Q: What surface does this binder cover? The target is a mycothiol-dependent maleylpyruvate isomerase metal-binding domain-containing protein from Kouleothrix.

Target sequence: MDEILSAAALRERVAQSYADLSSAADALSAAQIERPGAQDDWSVKDILAHVSFWHNRLAALLEAVLSGTAPTPLSEPGEDIAATVDRVNAAHYAATKDLPAGTVRADLEHSYARVVATLARLRDADLADTGALSTLLGGSVLELIAGDTYGHYEEHLPAIQAQNQ

Starting 76-residue minibinder: SVIEAVRRLIELVRELIEAQERGDHEAFAETRREVKRIRKEYKDEIKVGDFSGLPGDLRYLLEALEKLLEELEARQ

The two are predicted to dock like this:
Amino acid sequence: MDEILSAAALRERVAQSYADLSSAADALSAAQIERPGAQDDWSVKDILAHVSFWHNRLAALLEAVLSGTAPTPLSEPGEDIAATVDRVNAAHYAATKDLPAGTVRADLEHSYARVVATLARLRDADLADTGALSTLLGGSVLELIAGDTYGHYEEHLPAIQAQNQ
Amino acid sequence: SVIEAVRRLIELVRELIEAQERGDHEAFAETRREVKRIRKEYKDEIKVGDFSGLPGDLRYLLEALEKLLEELEARQ
């Protein structure tokens, strides 16, 4: 189990992992970015749009709990979480697949900046599972951040790197 | 058994909801740890529930577990 000991360490971990993702994407040509099949049917462009969605979702959840409000769930009543994720990802892919690569890349930077702004507001105590933010969230603040940042970047990084052939 | 585990998860999620509503962060964290332990033990049999780092309304989780229990009991 990776252990994050402070909010500063978390921010560094996120920044380093995002830099790795960003560098891998920036190493690709326009043709490589657009080429379908990097991950299943998705191009690298689609992967980046997908990461942007989860960045904005993460930021919205953190903004809500930092404001003292319970976040809005993505799921529908009775829907299991795997079904929710698949439905949301498919809808987002359909909405973004035809965007220009430059737009997608800019959206990624904007969504990342939004995440960074929310992480800057977190204190060490906010990362504890016994903290008020985790109770209000209904889950671990730290696990949420890890899953939607460095964990997520690490999941997609090999597919992006493989296109640099 | 899988049915007993699902019934226990339902009880624990109800406890999570109550702890959340009263702001009892220690009870919430303790109960969440037990939910995670059972989920890990039955990961191949029980696939509804908390996706790592994906928060949702605990009442929706409760509803999914109740649906799973109904399906399992119908097969007895």

A: The binder's first two helices meet the target between D129 and E143. A binder loop reaches hydrophobic target residues including W54, L74, I81 and L144, and the third helix lies along target loop P73 to G78. All structures and outcomes here are predictions, with no experimental measurements behind them.

Q: What does the first step, A29S+D57E+E63H, do?

A: Binder A29, in helix 2, rests on target D129 and T130; loop residue D57 meets target P73; and E63, in helix 3, grazes target P77 and G78. The predicted effect is strongly negative. No reliable binding arrangement emerges, and the blame cannot be assigned to any one change.

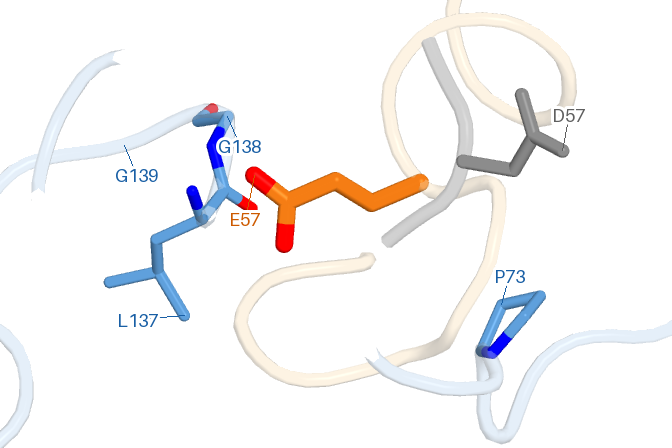
D57E is overlaid on the earlier pose near target P73 and L137 to G139, with the old side chain gray, the new orange and the target blue. Throughout, dashed lines are the polar contacts of just the one model drawn; some don't hold up in repeat predictions, and the text doesn't count them.

Q: And G53M, in the binder's loop?

A: The glycine only brushes target L144. The variant ranks about the same, so the starting design remains the current lead. Methionine finds no lasting partner, which may explain the indifference, and binder D57 loses touch with target P73.

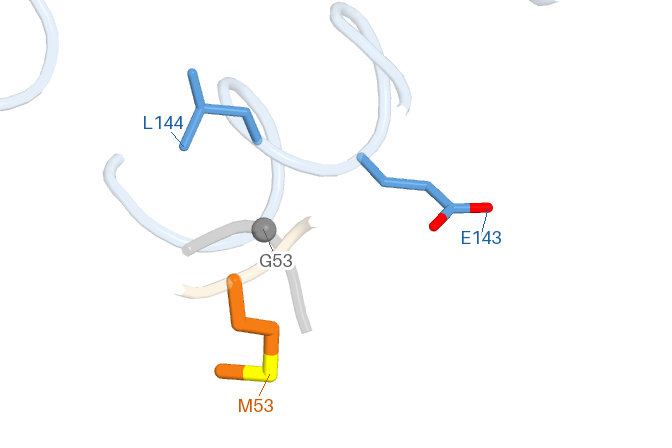
G53M is shown beside target E143 and L144.

Q: What about K67R, in helix 3?

A: The lysine just reaches target G78. Predicted affinity is lower with arginine. It keeps both the charge and the glancing contact, so the contacts do not explain the drop.

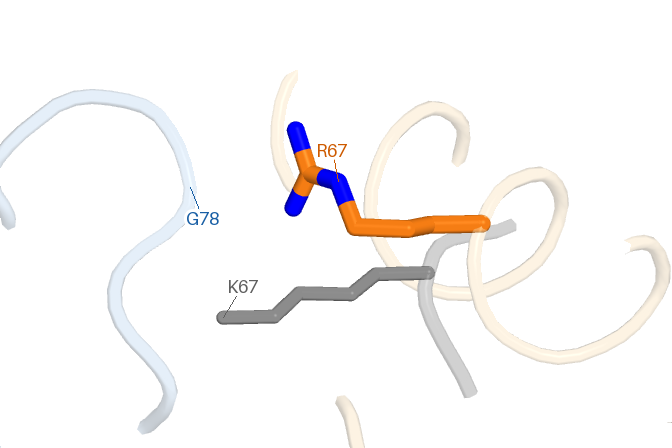
K67R appears with target G78.

Q: How does Q20L fare?

A: From helix 1, the glutamine lies against target T135 and hydrogen-bonds to its backbone. The modelled interaction gets much weaker. The binder's placement becomes uncertain, plausibly because leucine has no polar group to supply that bond.

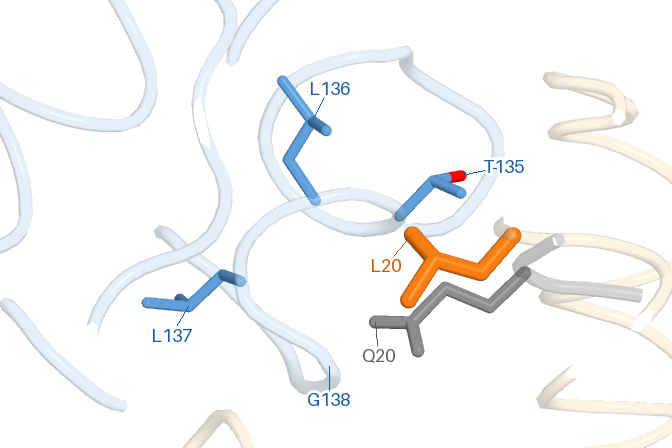
Q20L is drawn with target T135 to G138.

Q: What does E63S do?

A: The glutamate skims target P77 and G78. With serine the design ranks lower, and its position on the target is unresolved. The shorter side chain may not reach that loop, though such light contacts offer little explanation.

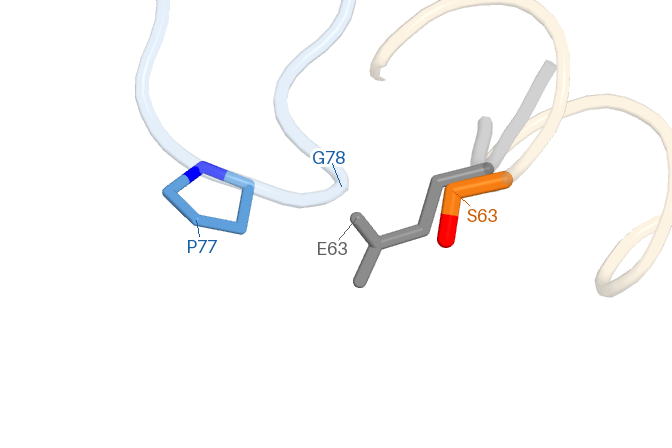
E63S is shown near target P77 and G78.

Q: And F28M, in helix 2?

A: The ring sits against target T135 and G138. Predicted affinity is far lower, and no dependable complex forms. Glycine leaves the target backbone exposed, and a flat, rigid ring probably covers it better than flexible methionine.

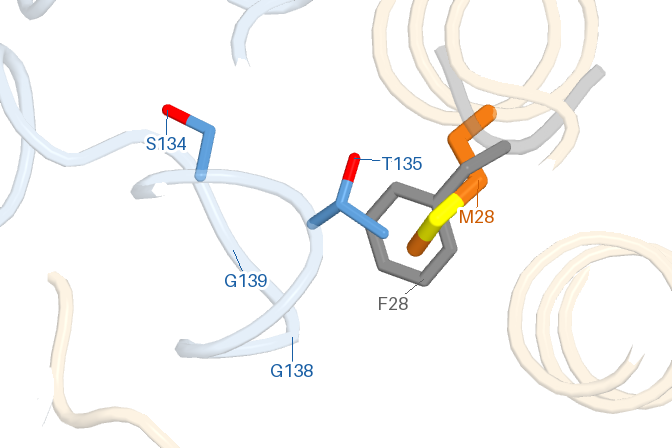
F28M appears beside target S134, T135, G138 and G139.

Q: What comes of E30R+G53M+Y60H?

A: Binder E30, in helix 2, has no stable partner; G53 grazes target L144; and Y60, in helix 3, lies along target P73, S75, E76 and P77. The predicted effect is positive, and all three changes enter the current lead.

H60 keeps most of that packing and hydrogen-bonds to both the backbone and side chain of target S75. R30 stays unengaged, while M53 brushes target I81 and L144. Histidine's ring nitrogens can donate or accept hydrogen bonds, making it a plausible contributor, but no variant isolates it.

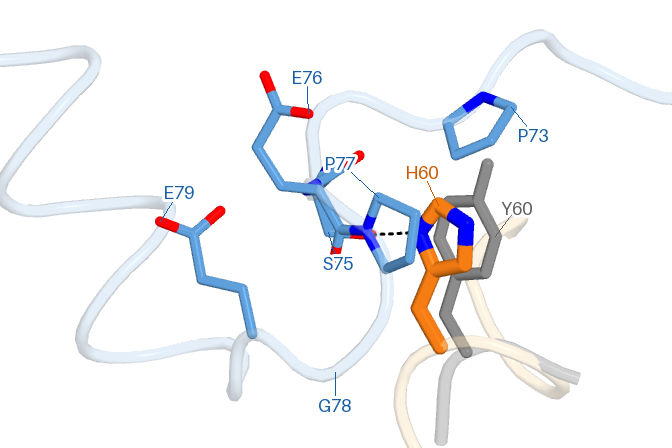
Y60H is shown along target P73 and S75 to E79.

Q: From there, what about Q20S+F28L+E63L?

A: Binder Q20 now bonds to the backbone of target T135 and L136, F28 covers target T135 and G138, and E63 meets target P77 while bonding to the G78 backbone. This combination ranks far lower, with no trustworthy pose. Losing the amide, ring and carboxylate together may remove several supports, but their shares cannot be separated.

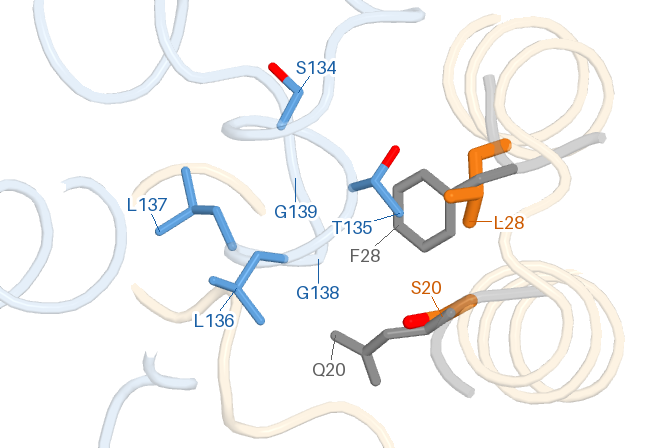
Q20S and F28L are drawn with target S134 to G139.

Q: What happens with P55V, in the loop?

A: The proline contacts target L137 and L144. The modelled interaction gets stronger, and valine is carried forward. It sits among different neighbors, target W54, L74, I81, T84 and V85, and forms backbone-to-backbone hydrogen bonds with target L74 and S75. Binder M53 also gains target G138, and L54 gains packing and a backbone hydrogen bond with target R57. Removing proline frees a backbone NH and relaxes the loop's geometry, which probably lets it settle into this hydrophobic patch.

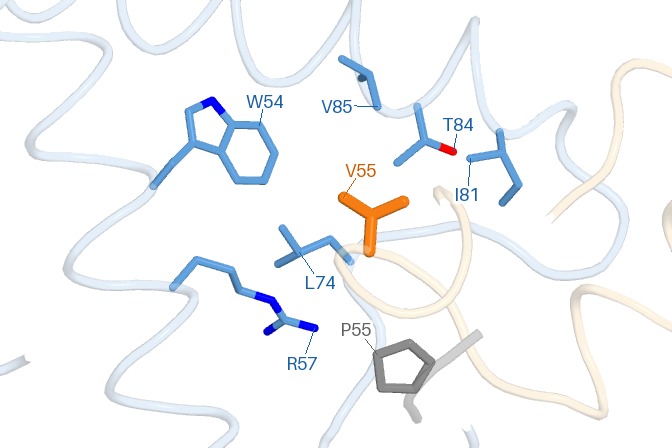
P55V is shown with the old binder overlaid on the new pose, among target W54, R57, L74, I81, T84 and V85.

Q: And L54A next door?

A: The leucine touches target W54, R57, L144 and D148, and its backbone bonds to R57. Predicted affinity is essentially unchanged, so the current lead keeps leucine. Alanine retains target W54 and the backbone bond, suggesting that the extra bulk adds little.

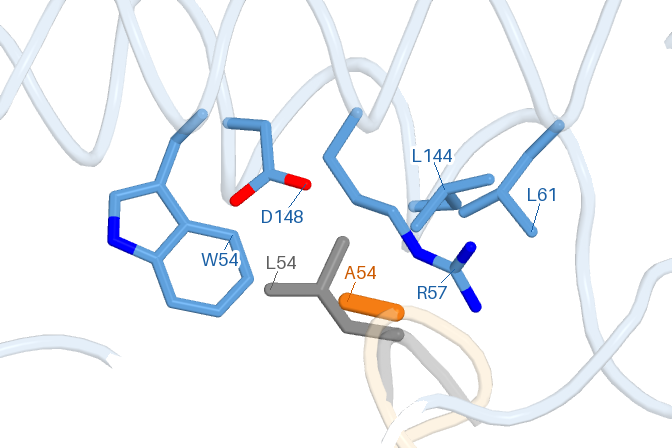
L54A appears among target W54, R57, L61, L144 and D148.

Q: How does D57M turn out?

A: This loop aspartate leans on target P73. The change has a large negative predicted effect. Methionine adds target S75, and neighboring binder residues pick up target I81 and L137, including a backbone bond from G56 to the latter. However, binder M53 loses target G138, and L54 loses target W54 and its bond to R57. The loop apparently trades useful contacts for poorer ones.

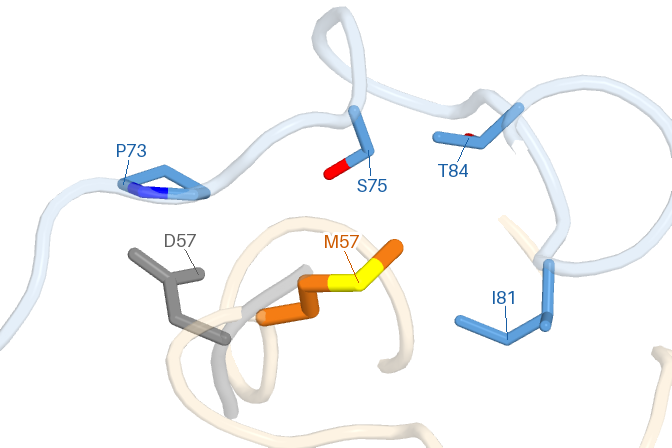
D57M is drawn with target P73, S75, I81 and T84.

Q: What about F28E+K36E+F51V?

A: Binder F28 covers target T135 and G138, K36 in the same helix forms a salt bridge with target E143, and loop residue F51 has no persistent contact at this stage. The design ranks far lower and cannot be placed reliably. New acids near target E143 could be repelled, although the lost rings may also matter.

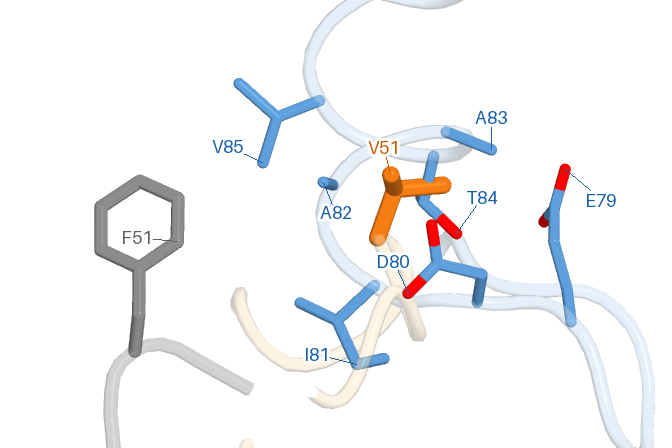
F51V is overlaid on the earlier pose beside target E79 to V85.

Q: What does V55F do?

A: The valine nestles among target W54, L74, I81, T84 and V85, with backbone bonds to L74 and S75. The modelled interaction becomes far weaker. The binder adopts another pose, where F55 touches target E143 and bonds backbone-to-backbone with S140. The ring is probably too large for valine's niche.

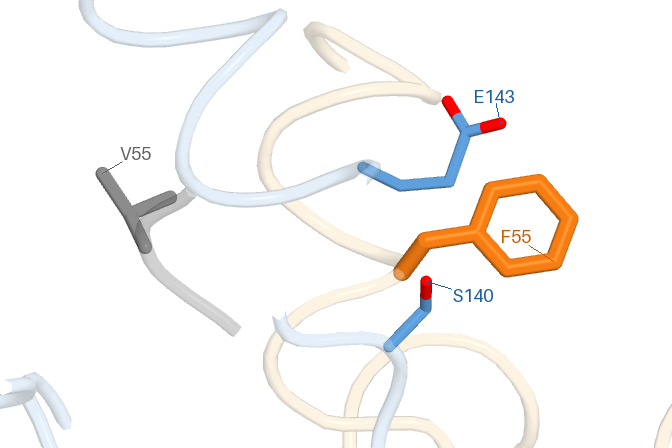
V55F is shown near target S140 and E143, with the old binder overlaid on the new pose.

Q: And Q20H+F51G+V55T?

A: Binder Q20 bonds to the backbone of target T135 and L136, F51 lacks a regular partner, and V55 fills its hydrophobic niche. Predicted affinity is much lower, and no clear pose survives. Threonine may bury a hydroxyl, histidine may miss glutamine's bonds, and glycine may loosen the loop, but none is tested alone.

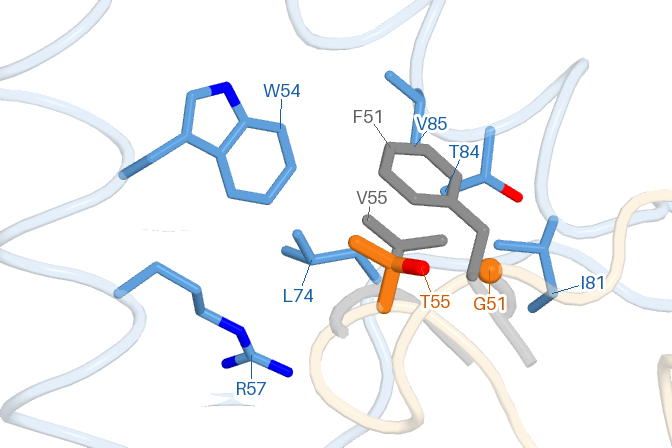
V55T and F51G appear with target W54, R57, L74, I81, T84 and V85.

Q: How does H25N fare, in helix 2?

A: The histidine contacts target T130, A132 and T135, hydrogen-bonding to T135. This step ranks higher and becomes the current lead. Asparagine keeps that bond and the T130 and A132 contacts, but no longer presses against T135. Elsewhere, binder F51 gains target I81 and L54 gains target L58. A smaller polar group may let the whole binder seat better.

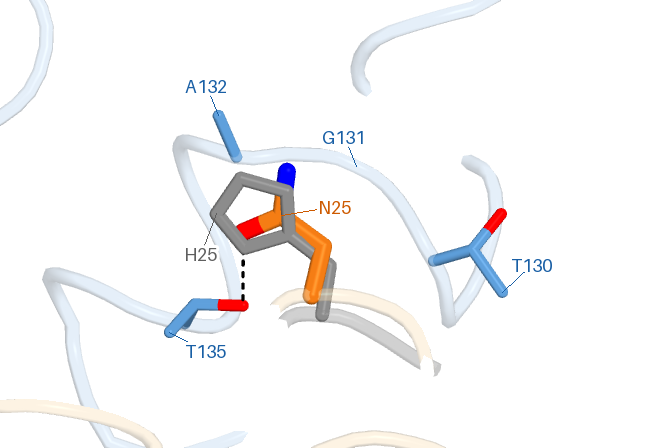
H25N is shown beside target T130, G131, A132 and T135.

Q: What about L54K?

A: The leucine now contacts target W54, R57, L58, L61, L144 and D148, and keeps its backbone bond to R57. The predicted effect is sharply negative, leaving the binding mode undefined. Since alanine is tolerated earlier, the likely problem is a positive charge among hydrophobic residues and beside target R57.

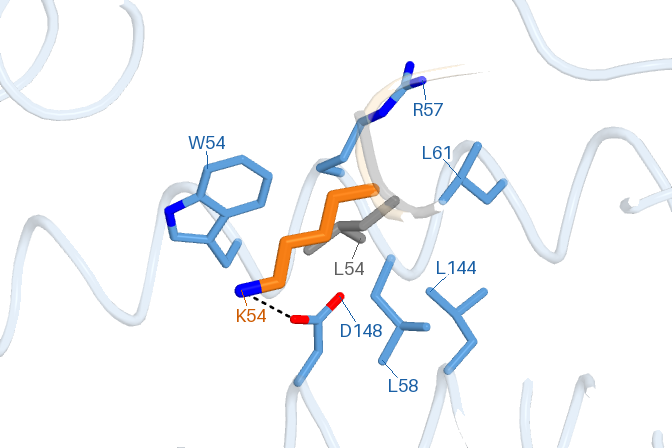
L54K is drawn among target W54, R57, L58, L61, L144 and D148.

Q: Which design is best overall?

A: The one carrying H25N+E30R+G53M+P55V+Y60H, which ranks far higher than the start and has a confidently predicted interface.

Its sequence is: SVIEAVRRLIELVRELIEAQERGDNEAFARTRREVKRIRKEYKDEIKVGDFSMLVGDLRHLLEALEKLLEELEARQ

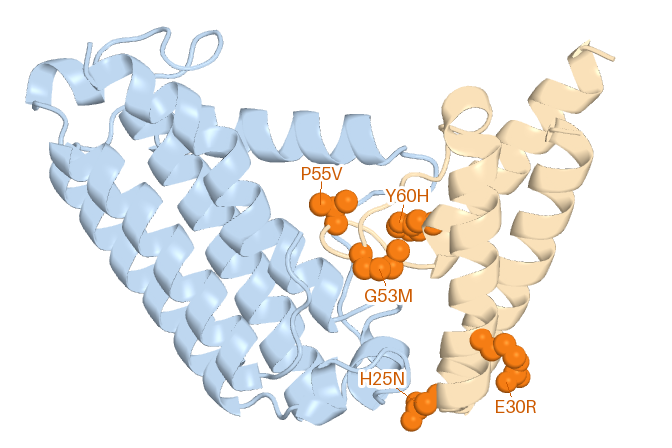
The final complex shows the target in pale blue and the binder in pale orange, with changed side chains as orange spheres.

Q: What does this target want from a binder?

A: Around target T135, the predictions favor hydrogen-bonding amides at binder positions 20 and 25 and an aromatic ring at 28, with positive R32 and K36 facing target E143. In the binder's loop, they favor a compact hydrophobic residue with an available backbone NH at 55, a nonpolar residue at 54 and aspartate at 57. Along target S75 to G78, they favor polar partners: glutamate at binder position 63 and, less certainly, histidine at 60. They argue against lysine at 54, a bulky ring at 55, methionine at 57, and giving up binder Q20 or F28.